The target was a GFA family protein from Rhizobium rosettiformans, possibly a single domain of it, and the binder was a 112-residue nanobody. The site combined loops near both ends of the target chain with a few strands and loops in between, mixing hydrophobic and charged side chains. Every structure and outcome here was computed, with each mutation judged by how a model rated the predicted interface, so nothing was measured.

Target sequence: MTKLSELQGVRRLRGGCMCGAVAYEITDRFLYAMNCHCSKCRRTTGSAFKPIAGVAVEDFAVTAGSEALFRHGDPEGIHDMHCRTCGSLIYSWIAENGSVKVHVPMGTLSDPPSMKPSMHIFVGSKASWYEILDDLPQFEEFPD

Starting nanobody: EVQLVESGGGLVQAGGSLRLSCVASGIISSSHPIAWYRQPPGNERDWVATIFFKVASYADSVKGRFTVSRDNAKNTLYLQMNSLEPEDTATYYCWDYQNEIWGQGTLVTVSS

Modelled complex:
């Protein structure tokens, strides 16, 4: 795996859980950033939506506390990794169609990312008590 | 093997415009994001703009001045840069997330 510093000129962002047991780094080179309103994202975060940073697997690493991670979901497919101590969702493993992406809930970042969410997805499942007030594009499911 | 070649850089006065091109030697899927980054002299590469499907996103510093677009038939990504400022001086790179490759870069110098 090529380290971020070896890629020259792309900075690292730090993040972690609430209790400090789990820390990670990601490259400030997101595939995408979006707010997902699907029911799974709402339930796993307890929020109106999950603000997702999508990164290549090579751009993400748990830097401390990997033994404190708890997996929920399909080990071979899509699963969520939580801190077992404080419950924070740290990342989701998205294995589909022979490729893997990592989704990081942006609320766990300690450093400001360059890319901010640029769209809302799965708005067809949006919480009825939440109103989107920005002018970002909204999609009932995923953009095509 | 896919290669990316940026072009269109040069010297321009503040307030001017340039259009950069990034030509891919192979097919780039519209379902994967492709982006522009820039590296100011002596600094790290900063994200500028990404196009993912038809949704473009921009760094705050360039919103309203820069426009990214894609011509899938030509495997080309464009960056239209308007109202250029000296702070936009940098080497501009395109980045293909699918193939994990950078182009060679094209230098943009904005003089006051």
């Amino acid at each position: 795996m090529t380290k971020l510093s070896e890629l020259q000129g792309v900075r690292r962002l730090r993040g972690g859980c609430m209790c400090g047991a789990v820390a990670y780094e990601i490259t400030d080179r997101f595939l995408y950033a979006m707010n997902c309103h699907c029911s799974k994202c709402r339930r796993t975060t307890g929020s109106a939506f999950k603000p997702i940073a999508g990164v290549a697997v090579e751009d993400f690493a748990v830097t401390a506390g990997s033994e404190a991670l708890f997996r929920h979901g399909d080990p071979e497919g899509i699963h969520d990794m939580h801190c077992r101590t404080c419950g924070s969702l740290i990342y989701s493993w998205i294995a589909e169609n022979g490729s893997v992406k990592v989704h990081v809930p942006m609320g766990t970042l300690s450093d400001p990312p360059s890319m901010k969410p640029s769209m809302h997805i799965f708005v067809g499942s949006k919480a009825s008590w939440y109103e989107i007030l920005d002018d970002l594009p909204q999609f009932e499911e995923f953009p095509d | 093997e896919v290669q990316l070649v940026e072009s269109g850089g040069g010297l321009v006065q503040a307030g001017g415009s340039l259009r950069l091109s990034c030509v891919a030697s192979g097919i780039i899927s519209s379902s994967h994001p492709i982006a522009w980054y820039r590296q100011p002299p002596g600094n790290e590469r900063d994200w500028v703009a990404t196009i993912f499907f038809k949704v473009a996103s921009y760094a705050d510093s360039v919103k309203g001045r820069f426009t990214v677009s894609r011509d899938n038939a030509k495997n080309t990504l464009y960056l239209q840069m308007n109202s250029l400022e000296p702070e936009d001086t940098a080497t501009y790179y395109c980045w293909d997330y699918q193939n994990e490759i950078w182009g060679q870069g094209t230098l943009v110098t904005v003089s006051s």

Residues are numbered sequentially along each chain, without an antibody numbering scheme. The starting design, which served as the first lead, used all three CDR loops and a good deal of framework. Its Tyr37, Trp95, Tyr97 and Trp102 gathered around the target's Arg29, while CDR2 reached toward the target's C-terminal tail.

The first mutant changed glutamate 100 to aspartate in CDR3 and ranked about level with the start. The glutamate had sat near a like charge, the target's Glu58. Aspartate formed a salt bridge with the target's Arg29 but remained close to Glu58, and a few contacts elsewhere were lost. The mutation was not kept.

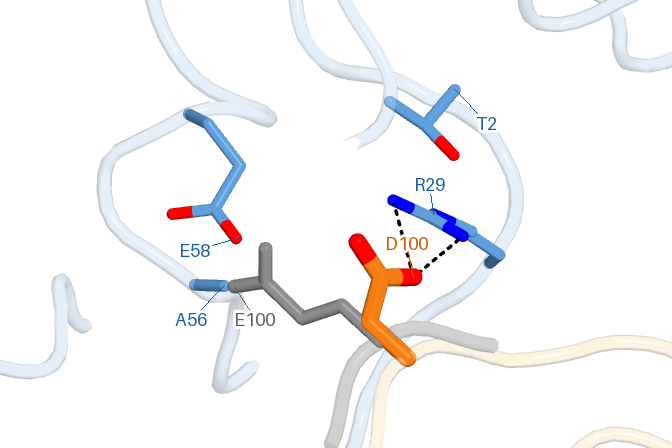
Glutamate 100 to aspartate near Arg29 and Glu58, with the old side chain in gray, the new one in orange and target residues in blue. These views use one predicted model apiece and draw its polar contacts as dashes; the discussion ignores those that don't recur across predictions.

In CDR1, proline 33 to alanine left predicted affinity essentially unchanged. Both residues rested against the target's Leu31, which suggests that the proline ring offered nothing special there. The starting design remained the current lead.

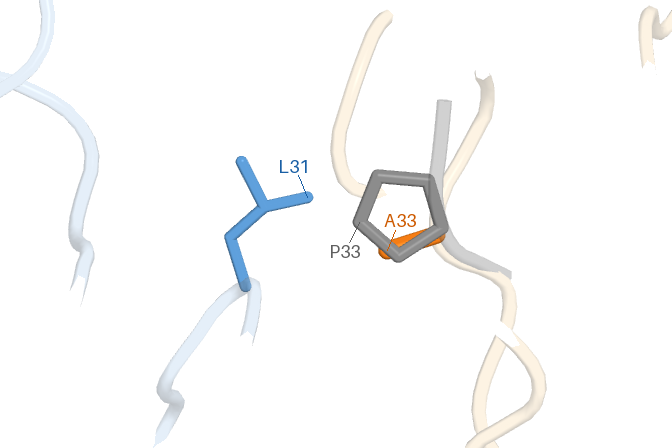
Proline 33 to alanine beside the target's Leu31.

Changing serine 57 to glycine in CDR2 gave what was expected to be a much weaker binder. The serine had only grazed the target's Met115 and Ser118, yet without it the model could not place the nanobody reliably. Such light contacts do not explain the drop, though glycine's flexibility might have unsettled the loop.

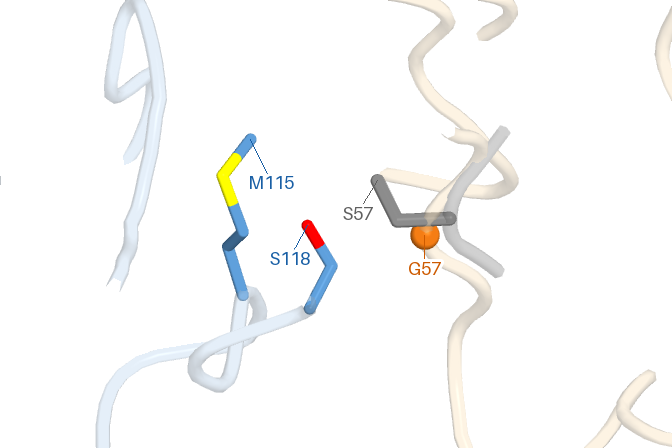
Serine 57 to glycine near the target's Met115 and Ser118.

Serine 57 to arginine ranked far lower than the current lead, again with no trustworthy binding pose. A long, charged side chain may not have fitted beside Met115 and Ser118. Since both shrinking and enlarging it were costly, serine may have supported the local shape, and it stayed.

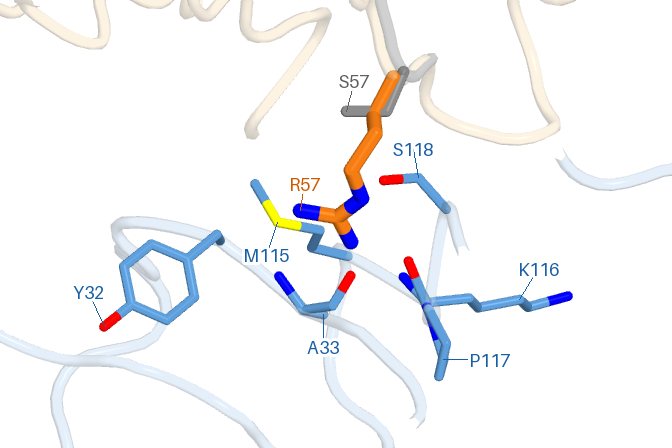
Serine 57 to arginine, laid onto the earlier design's pose, with the target's Tyr32, Ala33 and Met115 through Ser118.

Also in CDR2, phenylalanine 53 to glutamine underperformed in silico and was dropped. The ring had lain along Phe142, Pro143 and Asp144 at the end of the target chain. The mutant's pose was too uncertain to interpret, but a neutral amide may have given up that hydrophobic contact without offering anything in return.

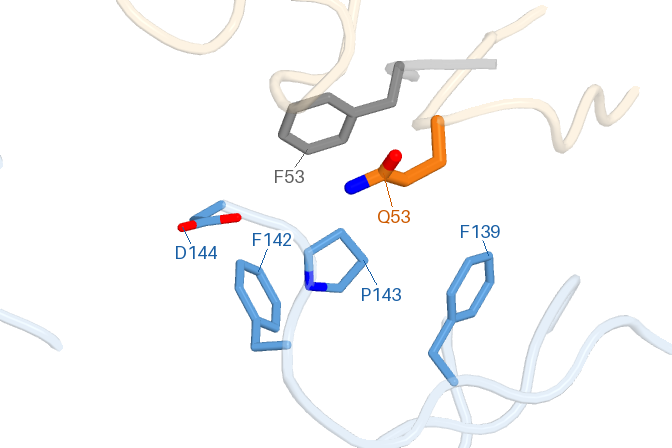
Phenylalanine 53 to glutamine beside the target's Phe139, Phe142, Pro143 and Asp144.

With proline 33 to serine, predicted affinity increased. Where proline had simply leaned on the target's Leu31, serine made a hydrogen bond to that residue's backbone. Alanine had brought no gain, so the hydroxyl was the likely source of the benefit. This mutant became the current lead.

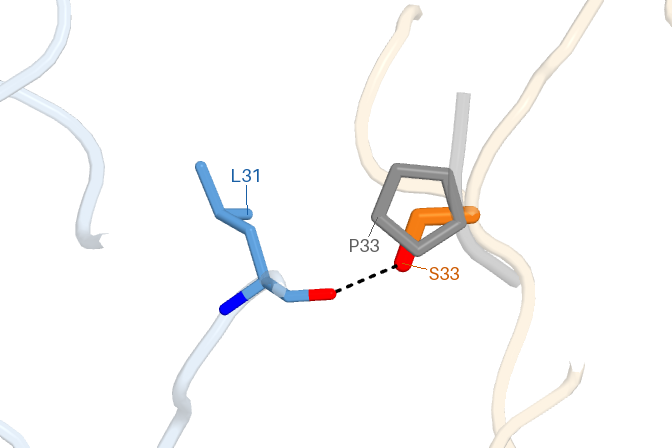
Proline 33 to serine next to the target's Leu31.

On that background, glutamate 100 to arginine ranked higher and was carried forward. Arginine still touched the target's Glu58, now without the repulsion, and formed a salt bridge with Asp59. The binder's Tyr97 also gained a hydrogen bond to Asp59. The new charge sat near the target's positive Arg29, but matching the acidic pair apparently mattered more.

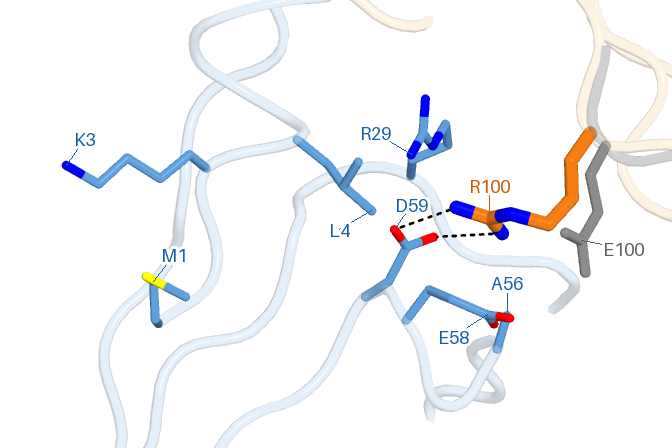
Glutamate 100 to arginine among the target's Arg29, Ala56, Glu58 and Asp59.

Serine 33 to glycine sharply decreased predicted affinity. The hydrogen bond to the target's Leu31 disappeared, and glycine hardly reached that residue at all. Farther away, the binder's Arg45 and Trp102 lost contacts with the target's Gln8. Proline and alanine had managed without a hydroxyl, so lost packing or a looser backbone probably added to the damage. Serine was retained.

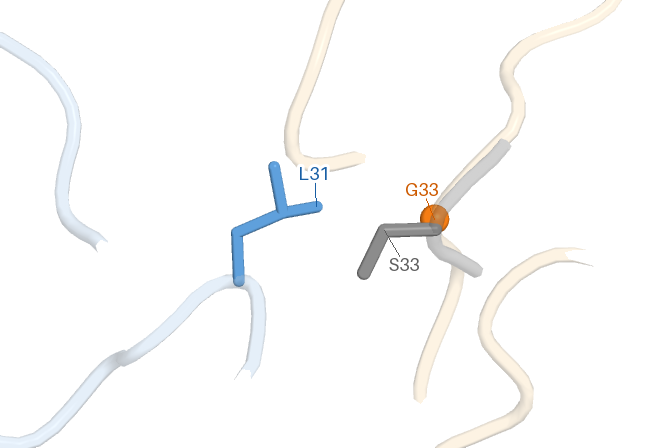
Serine 33 to glycine beside the target's Leu31.

The mutant with phenylalanine 53 to lysine outperformed the current lead in silico and replaced it. In that lead, the ring had touched the target's Pro143 and Asp144, while lysine ran along both and reached Phe142 as well. Its long carbon chain could stand in for the ring, and its charge may have suited the acidic tail, although no salt bridge appeared. Glutamine, tried on an earlier background, was shorter and uncharged.

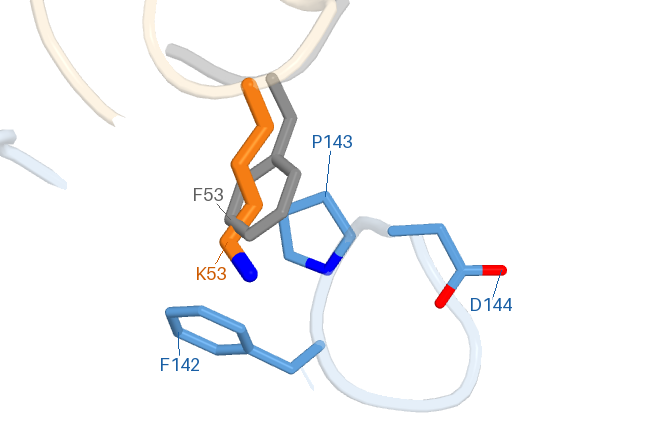
Phenylalanine 53 to lysine along the target's Phe142, Pro143 and Asp144.

Next door, phenylalanine 52 to tyrosine made no real difference to the ranking. The ring stayed against the target's Tyr32 and traded Phe142 for Leu31 and Pro143. The added hydroxyl found no hydrogen bond, and the current lead kept its phenylalanine.

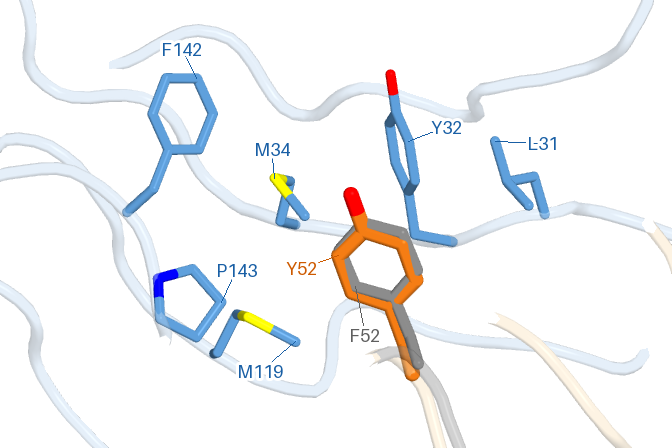
Phenylalanine 52 to tyrosine among the target's Leu31, Tyr32, Phe142 and Pro143.

Tyrosine 97 to isoleucine in CDR3 was expected to be a weaker binder and was set aside. Tyrosine had touched the target's Arg29, Phe30, Leu31 and Ala56, with hydrogen bonds to Asp59 and the backbones of Arg29 and Ala56. Isoleucine kept only the Leu31 contact. The nanobody also shifted, breaking the salt bridge between its Glu44 and the target's Arg11. A purely hydrophobic, branched side chain seemed poorly suited to this partly polar spot.

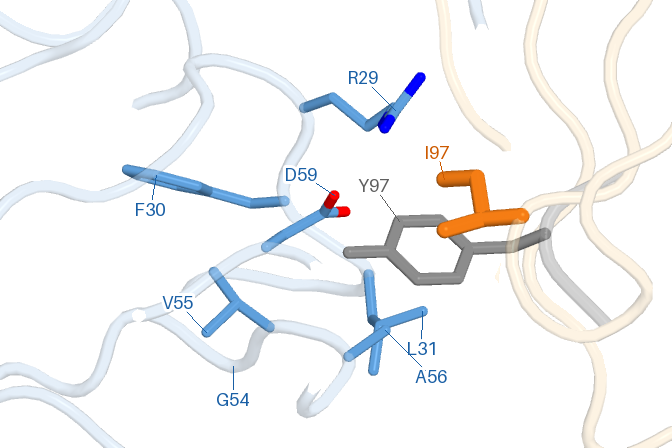
Tyrosine 97 to isoleucine near the target's Arg29, Phe30, Leu31, Ala56 and Asp59.

Predicted affinity decreased when the mutation was tryptophan 95 to leucine, also in CDR3, so the current lead stood. Leucine still met the target's Arg29, but an aliphatic side chain cannot interact with a guanidinium group as an aromatic ring can. Elsewhere, the binder's Glu44 lost its salt bridge to Arg11, which may have contributed.

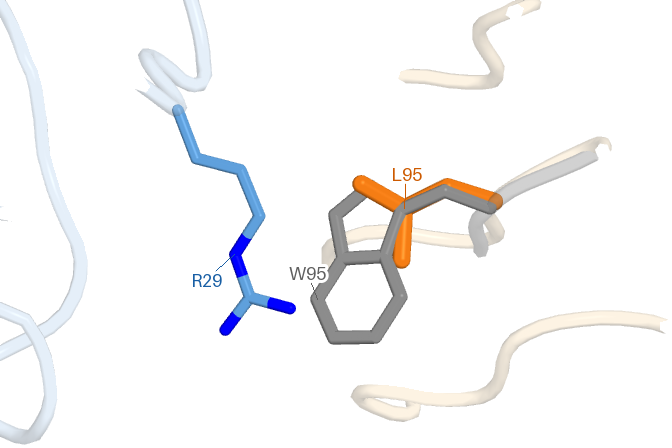
Tryptophan 95 to leucine against the target's Arg29.

Arginine 100 to valine ranked far lower, and the model no longer settled on a credible complex. Valine could not reproduce the salt bridge to the target's Asp59. Earlier designs had held their pose with acidic residues here, so placing a hydrophobic, branched residue among charges may have been a further cost. Arginine stayed.

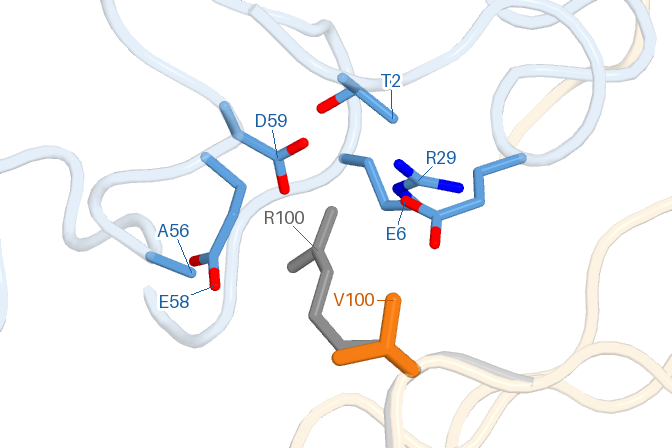
Arginine 100 to valine, laid onto the earlier design's pose, near the target's Arg29, Glu58 and Asp59.

Tryptophan 95 to glutamine performed about as well in silico as the current lead, without displacing it. Glutamine remained against the target's Arg29, and the binder's Gln98 picked up Leu31, while its Arg45 and Arg100 lost some contacts. An aromatic ring was evidently dispensable. Perhaps a flat, polar amide suited the arginine better than leucine had.

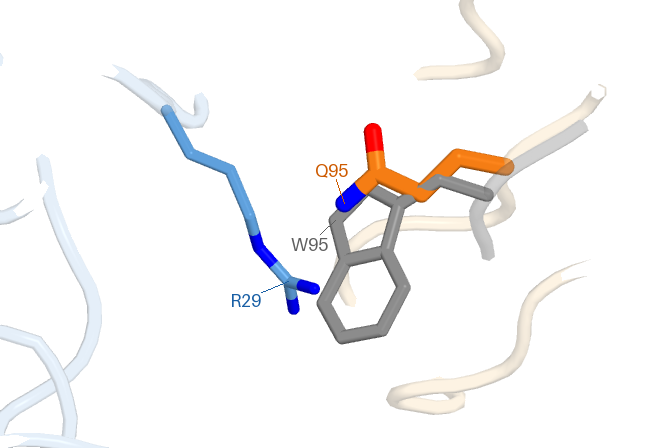
Tryptophan 95 to glutamine against the target's Arg29.

For tyrosine 97 to glutamate, predicted affinity held roughly steady, and the mutation was not adopted. Glutamate gave up the tyrosine's hydrogen bonds and, like isoleucine, kept the contact with the target's Leu31. However, it also formed a salt bridge with the target's Lys101, which plausibly made up the difference.

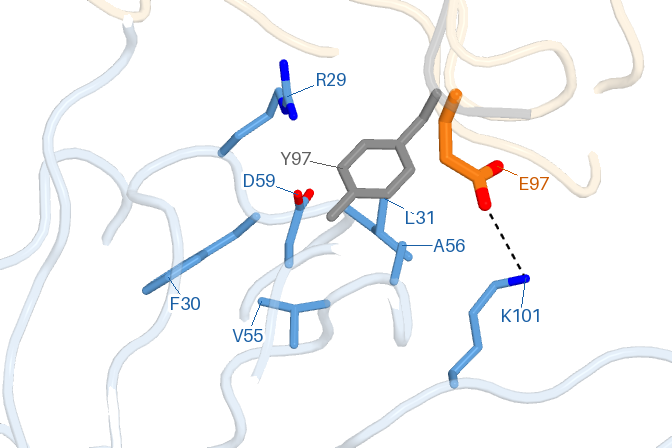
Tyrosine 97 to glutamate with the target's Arg29, Leu31, Asp59 and Lys101.

The best design overall carried proline 33 to serine, glutamate 100 to arginine and phenylalanine 53 to lysine. It ranked far higher than the start, and its interface was predicted with confidence.

Final nanobody: EVQLVESGGGLVQAGGSLRLSCVASGIISSSHSIAWYRQPPGNERDWVATIFKKVASYADSVKGRFTVSRDNAKNTLYLQMNSLEPEDTATYYCWDYQNRIWGQGTLVTVSS

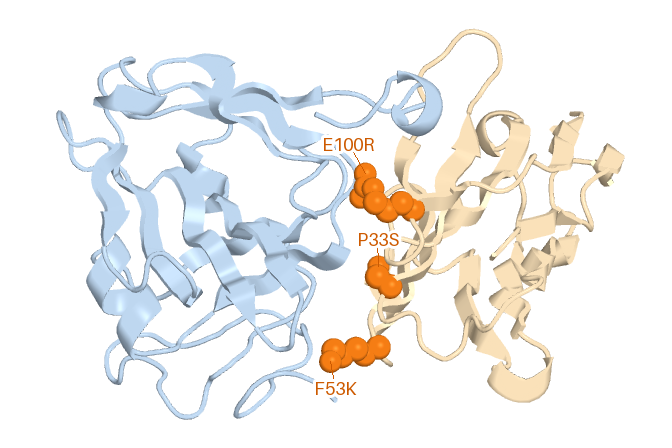
The final complex, with the target in pale blue, the nanobody in pale orange and the side chains that differ from the start as orange spheres.

For this target, the predictions favored a serine at binder position 33 to hydrogen bond with the Leu31 backbone, an arginine at 100 facing Glu58 and Asp59, and a lysine at 53 along the acidic tail. They also favored keeping serine at 57, despite its slight contacts. Position 97 did best with polar partners, whether through tyrosine's hydrogen bonds or glutamate's salt bridge. Position 95 accepted tryptophan or glutamine against Arg29, and 52 accepted phenylalanine or tyrosine against Tyr32.

The framework supplied much of the rest, though it was never mutated. The binder's Tyr37 and Trp102 met the target's Arg29, Arg45 bonded with Gln8 and Gly9, Trp47 covered Ser114 and Met115, and Glu44 and Asp60 paired with Arg11 and Lys116. The predictions argued against glycine at 33 or 57, arginine at 57, glutamine at 53, and branched hydrophobic side chains at 95, 97 or 100.